# Binding an acidic, partly hydrophobic site on a PqqD family protein

This site on a PqqD family protein from Alphaproteobacteria poses a problem of mixed chemistry. Its helices place hydrophobic side chains among aspartates and arginines, and a neighbouring strand exposes backbone groups. A binder must cover the nonpolar surface while compensating the polar groups that lose contact with water. Here the binder is a nanobody of 115 residues. All structures and binding effects below are computed predictions, not experimental measurements.

Target sequence: MPTLSSHIRARSDLLSTEIDGETVMMDVESGQYFTLDVIGTRIWKALADPVEVAALCRTLETEFDAPLAMIERDVLALLADLQARNLITVER

Starting nanobody: QLQLVESGGGLVQAGGSMRLSCAASRNTATYIVGWHRQAPGKQRELVAKIYGGSTDYADSVKGRFTISRDNTKNTVYLQMNSLKVEDTAVYYCAAYIPFLDNIYWGQGTQVTVSS

Predicted complex (target, then binder):
Amino acid sequence: MPTLSSHIRARSDLLSTEIDGETVMMDVESGQYFTLDVIGTRIWKALADPVEVAALCRTLETEFDAPLAMIERDVLALLADLQARNLITVER
Amino acid sequence: QLQLVESGGGLVQAGGSMRLSCAASRNTATYIVGWHRQAPGKQRELVAKIYGGSTDYADSVKGRFTISRDNTKNTVYLQMNSLKVEDTAVYYCAAYIPFLDNIYWGQGTQVTVSS
């Protein structure tokens, strides 16, 4: 499971498309599509290059009017799900 | 793919108690897990949800229903006390992740409260 100290990157070999600021991707294990909302898409774009989760959350704190602890909880939940779908890599 | 299976529904007299279970096919500790219900001729409504250590309840059930989680069994419970006829509905378990549009649903379990 990803932690705040993890360095995460999105896999670059995925099939995805963006529609109205949201990202549609295929879960390759189930063959079903799913959608990242606008905020999920912002996070996904930030993972194009390796990033420390803690640093990502601090950046999101400056962009959104939400407590850091809430951002950390929600980002870690998303990253755990993306990892379970084999859509991200933990660089270290 | 996450699968959810509800159990524990049935017939109960008004004033009685019942506990529903939502068994998940894998760990849902990071999910928002909720119980929804749909009475005949009505829209499905959120009853209770649990996310991390936080719980939230519809006003109509507050003080009577309790949602809880056992992560060792990948199961979320809804303890329903002081049941009323208006609690009669199909109860559905749902799970989702922040920032995803997709919701995983169970098949539902019928709860019937008789006077």

Numbering is sequential along each chain and follows no antibody scheme. At the start, the binder's CDR3 loop spans the target's strand around T35 and its helical surface around L78, while CDR1 and CDR2 meet the helix bearing D74 and D81. Each mutant is made from, and compared with, the reference, meaning the best design so far.

## D101Y

The predicted outcome for D101Y, relative to the starting reference, is a large loss of binding. Binder D101 forms a backbone-to-backbone hydrogen bond with target T35, close to the target's acidic E22 and D37. The mutant cannot be placed reliably, so its contacts are unknown. Tyrosine removes a negative charge, but its bulky ring may fit poorly beside the strand.

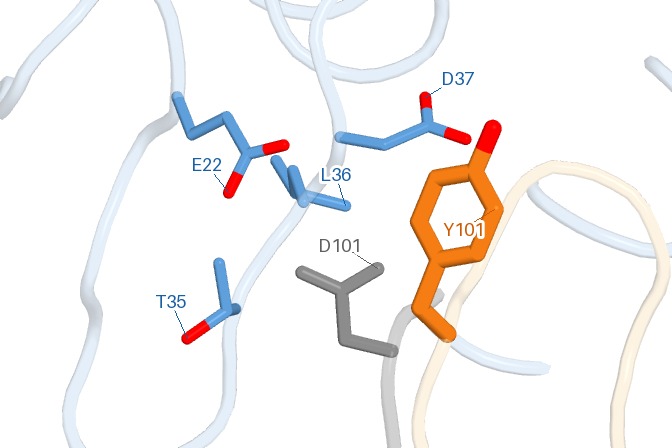
D101Y laid onto the earlier pose near target E22, T35, L36 and D37, with the old side chain gray, the new one orange and target residues blue. These views use one predicted model apiece and draw its polar contacts as dashes; the description keeps to bonds found in a majority of the models.

## F99R

F99R on the binder sends predicted binding far below the reference. F99 lies against target I39, G40, I43, D74 and L78, and its backbone bonds to that of D37. No dependable arrangement emerges with arginine. A long, charged side chain is probably costly to bury in this largely nonpolar pocket.

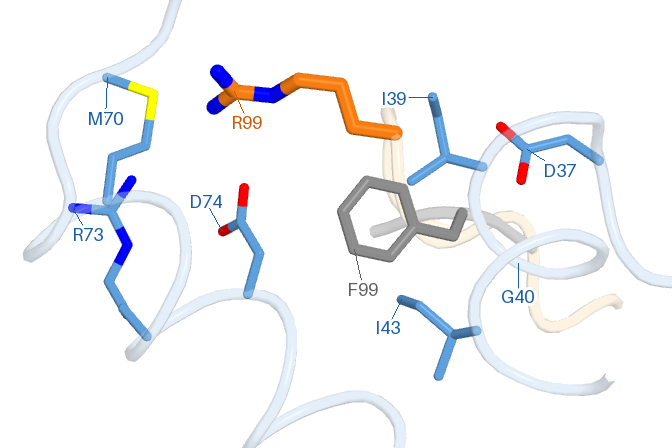
F99R among target residues including D37, I39, I43 and D74.

## D101K

Modelled binding by the D101K mutant surpasses that of the reference. Lysine keeps the backbone bond to target T35, lies along E22, T35 and D37, and forms a salt bridge with E22. The likely benefit is that attraction replaces repulsion between like charges, with the backbone pairing intact. D101K is carried forward.

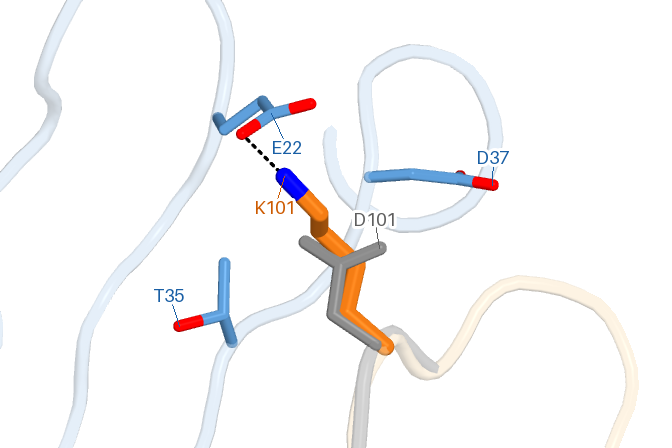
D101K beside target E22, T35 and D37.

## N102L

For N102L, computed binding is far weaker than that of the reference. Binder N102 touches target F34 and hydrogen-bonds to the backbone of T35. Leucine is similar in size but has no side-chain donor or acceptor. The mutant's placement is uncertain, so the missing amide is only a plausible explanation.

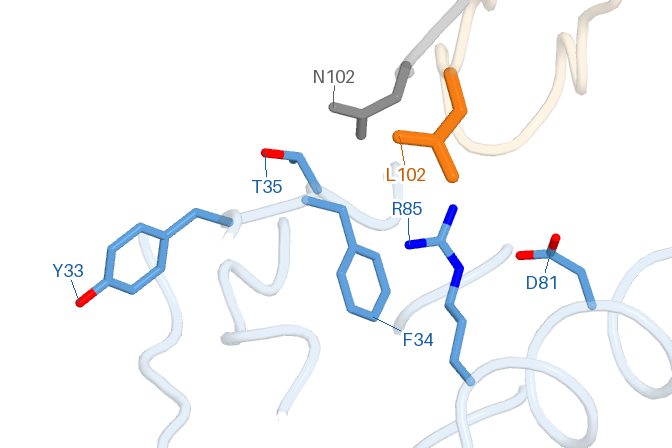
N102L laid onto the earlier pose, with target Y33, F34, T35, D81 and R85.

## I97N

The I97N mutant is predicted to bind much less strongly than the reference. Binder I97 rests on target A77, L78 and D81, whereas asparagine yields no trustworthy complex. An amide here would presumably shed water without finding enough hydrogen-bond partners against alanine and leucine.

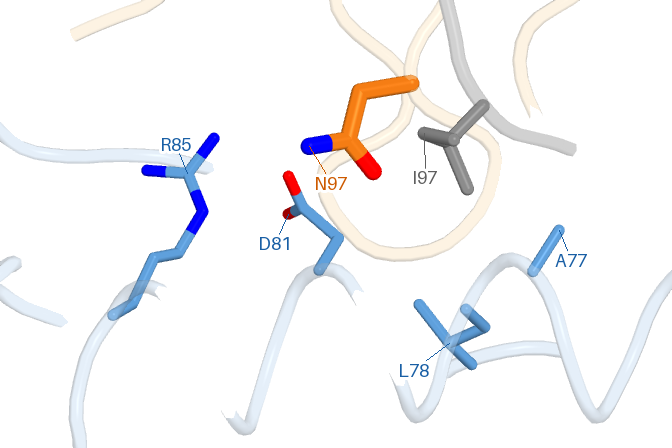
I97N laid onto the earlier pose, with target A77, L78, D81 and R85.

## I97V

With I97V, predicted affinity improves greatly over the reference. Valine is one carbon smaller, yet touches the same target residues, A77, L78 and D81. The gains appear nearby: binder Y31 settles against target D81, binder Y104 hydrogen-bonds to that aspartate, and binder N102 bonds to the backbone of target Y33. The smaller hydrophobic group may let its neighbours seat more closely. I97V joins D101K in the reference.

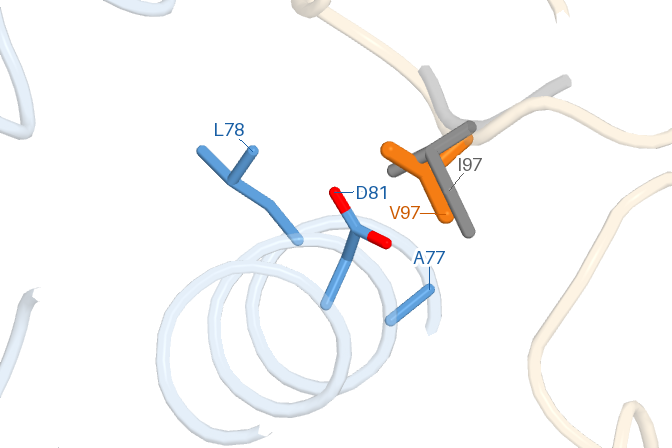
I97V against target A77, L78 and D81.

## K101D

The computed outcome for K101D is a large loss against the updated reference. Aspartate keeps the backbone pairing with target T35 and adds hydrogen bonds to that residue, but gives up the salt bridge with E22. Binder N102 also loses its bonds to the backbone of target Y33 and T35, while gaining contact with R85. The charge reversal thus seems to unsettle the adjacent residue too.

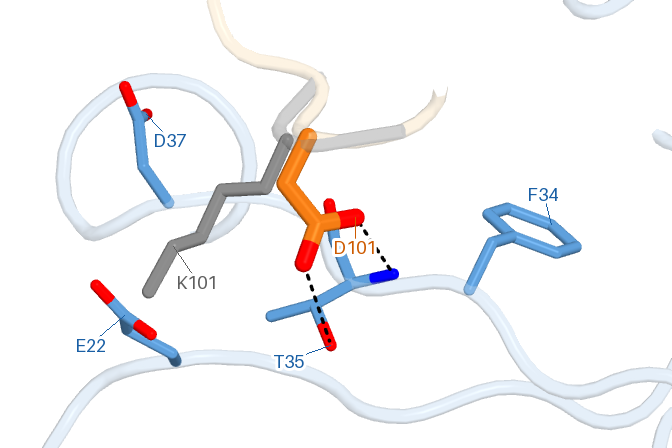
K101D near target E22, F34, T35 and D37.

## P98Y

P98Y takes predicted binding sharply down from the reference. Binder P98 touches target D74, and no reliable geometry is available for its replacement. Proline restricts the backbone and may hold CDR3 in shape, so tyrosine could both loosen the loop and crowd the helix.

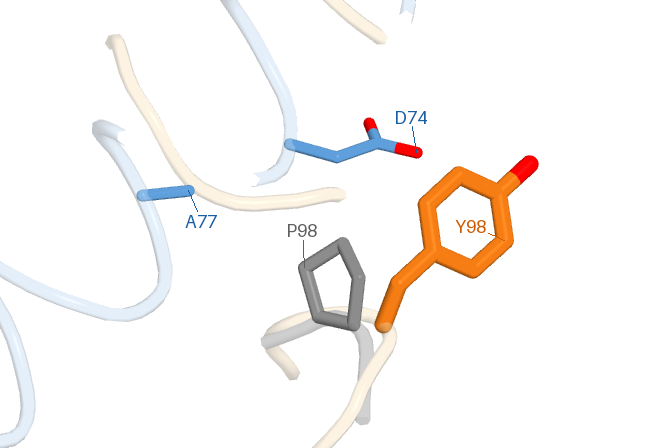
P98Y next to target D74 and A77.

## Y96R

Predicted binding by the Y96R mutant exceeds that of the reference. Neither tyrosine nor arginine at this CDR3 position makes a persistent contact with the target, so contacts do not explain the gain. Longer-range attraction to the acidic site or an effect on loop shape is possible. Y96R is carried forward with I97V and D101K.

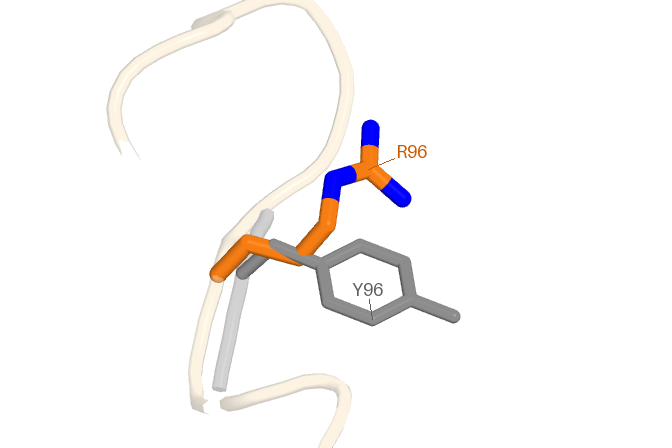
Y96R, with no target residue close enough to be drawn.

## Y51F

For Y51F, modelled binding is weaker than that of the reference. Y51, in the binder's CDR2, leans on target R73 and D74 and hydrogen-bonds to D74. Phenylalanine still touches both and reaches A77, but lacks the hydroxyl for that bond. Other contacts shift, with binder Q1 bonding to target Q32 and binder V97 leaving target A77. The new interactions apparently fail to repay what is lost.

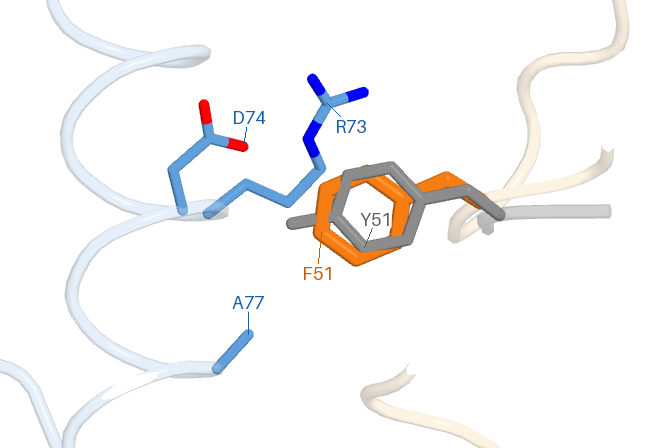
Y51F beside target R73, D74 and A77.

## Y51Q

The Y51Q mutant is expected to bind far less strongly than the reference. Glutamine hydrogen-bonds to target R73 and D74, but of the ring's close packing it retains only that with R73. Nearby contacts rearrange much as with phenylalanine. Together, these substitutions suggest that tyrosine contributes through both ring and hydroxyl, and that hydrogen bonds alone cannot replace the ring.

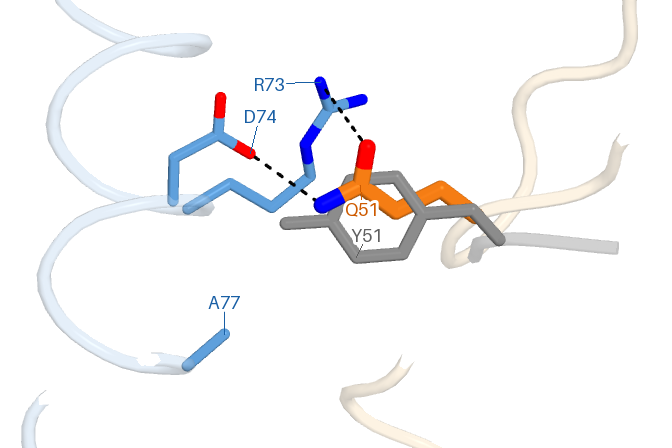
Y51Q beside target R73, D74 and A77.

## K101T

With K101T, predicted affinity is greatly diminished versus the reference. Threonine preserves the backbone pairing with target T35, adds another bond to its backbone, and still touches T35 and D37. The salt bridge with target E22 disappears. Since threonine is neutral, this suggests that lysine supplies a useful attraction beyond simply relieving repulsion.

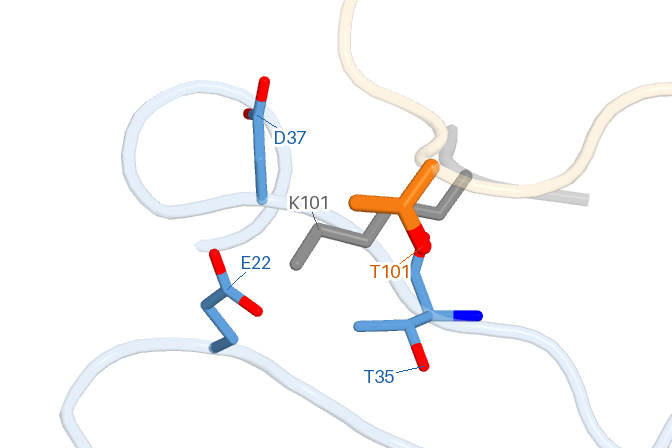
K101T near target E22, T35 and D37.

## V97I

The modelled outcome for V97I is a large loss relative to the reference. Isoleucine touches target L78 and D81 but loses valine's contact with A77. Target D81 also loses its snug contact with binder Y31 and its hydrogen bond from binder Y104. Both interactions appear with I97V, which supports the idea that extra bulk here displaces the neighbours.

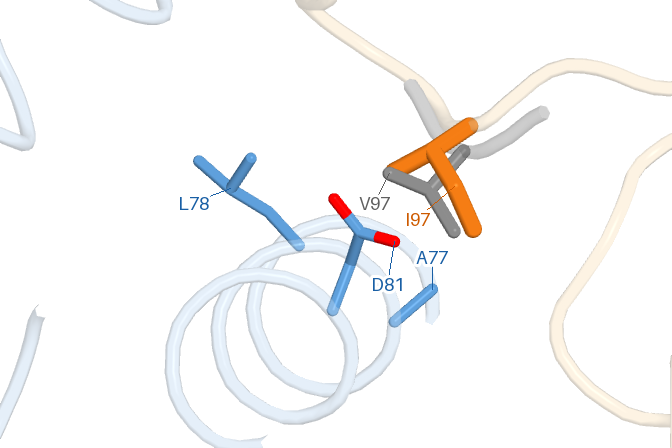
V97I against target A77, L78 and D81.

## R26I

R26I lowers predicted binding from the reference level. In the reference, R26 of the binder's CDR1 forms a salt bridge with target D81. Isoleucine makes no lasting contact with the target, so the missing charge pair is the simplest explanation.

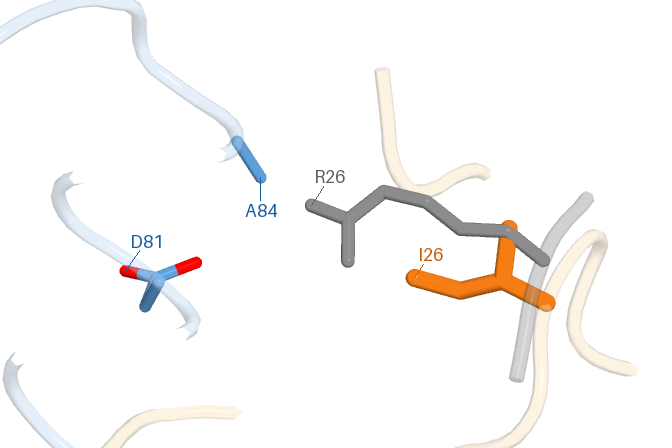
R26I near target D81 and A84.

## F99H

Computed binding by the F99H mutant resembles that of the reference. Histidine retains the backbone bond to target D37 and the contacts with I39 and G40. It loses I43, D74 and L78, but lies against D37 and forms another hydrogen bond to it. This polar gain may offset the reduced nonpolar contact, and a compact ring seems to fit where arginine does not. The reference keeps F99.

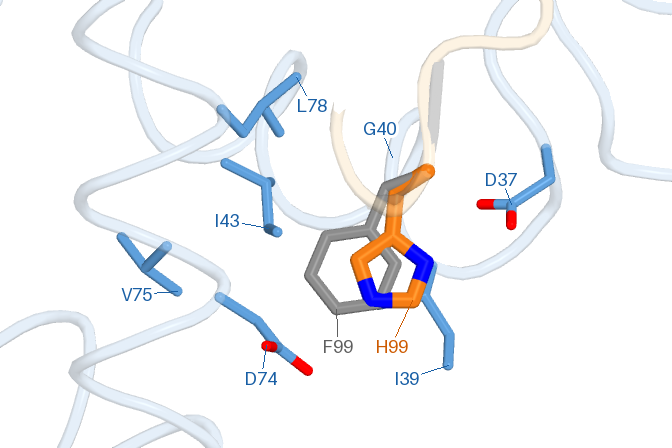
F99H among target residues including D37, I39, G40, I43 and L78.

## Y104W

For Y104W, predicted binding is much weaker than that of the reference. Y104, in the binder's CDR3, hydrogen-bonds to target D81 and R85 and rests against R85. Tryptophan stays against R85 but makes neither bond, and a few contacts shift elsewhere. A tyrosine hydroxyl can both donate and accept, which probably suits this acid and base pair better than the larger indole does.

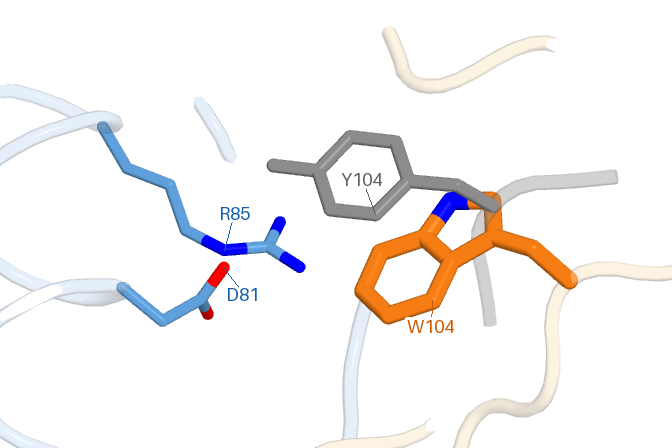
Y104W beside target D81 and R85.

## The final design: Y96R, I97V and D101K

The best design of the series carries these three CDR3 substitutions. It is predicted to bind far better than the start, and its interface is modelled with confidence.

Final nanobody: QLQLVESGGGLVQAGGSMRLSCAASRNTATYIVGWHRQAPGKQRELVAKIYGGSTDYADSVKGRFTISRDNTKNTVYLQMNSLKVEDTAVYYCAARVPFLKNIYWGQGTQVTVSS

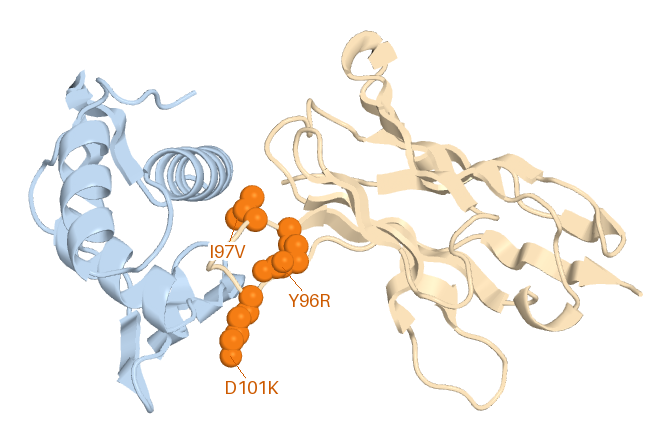
The final complex, with the target pale blue, the binder pale orange and the side chains that differ from the start as orange spheres.

## What this target wants from a binder

The predictions favor an interface centred on CDR3, with a closely fitted core. On the binder, this means a small hydrophobic valine at 97, proline at 98, and a compact ring, phenylalanine or histidine, at 99. Along the target's strand, they favor lysine at 101 to pair with target E22, and asparagine at 102 to bond to the target backbone.

Around this core, the predictions favor tyrosine at binder position 51 for target D74, tyrosine at 104 for target D81 and R85, and arginine at 26 for target D81. Arginine at 96 also helps, for no evident structural reason.

On the binder, they argue against extra bulk or an amide at 97, tyrosine at 98, arginine at 99, and removing the positive charge at 26 or 101. They also disfavor giving up the ring at 51 or the hydrogen-bonding groups at 51, 102 and 104.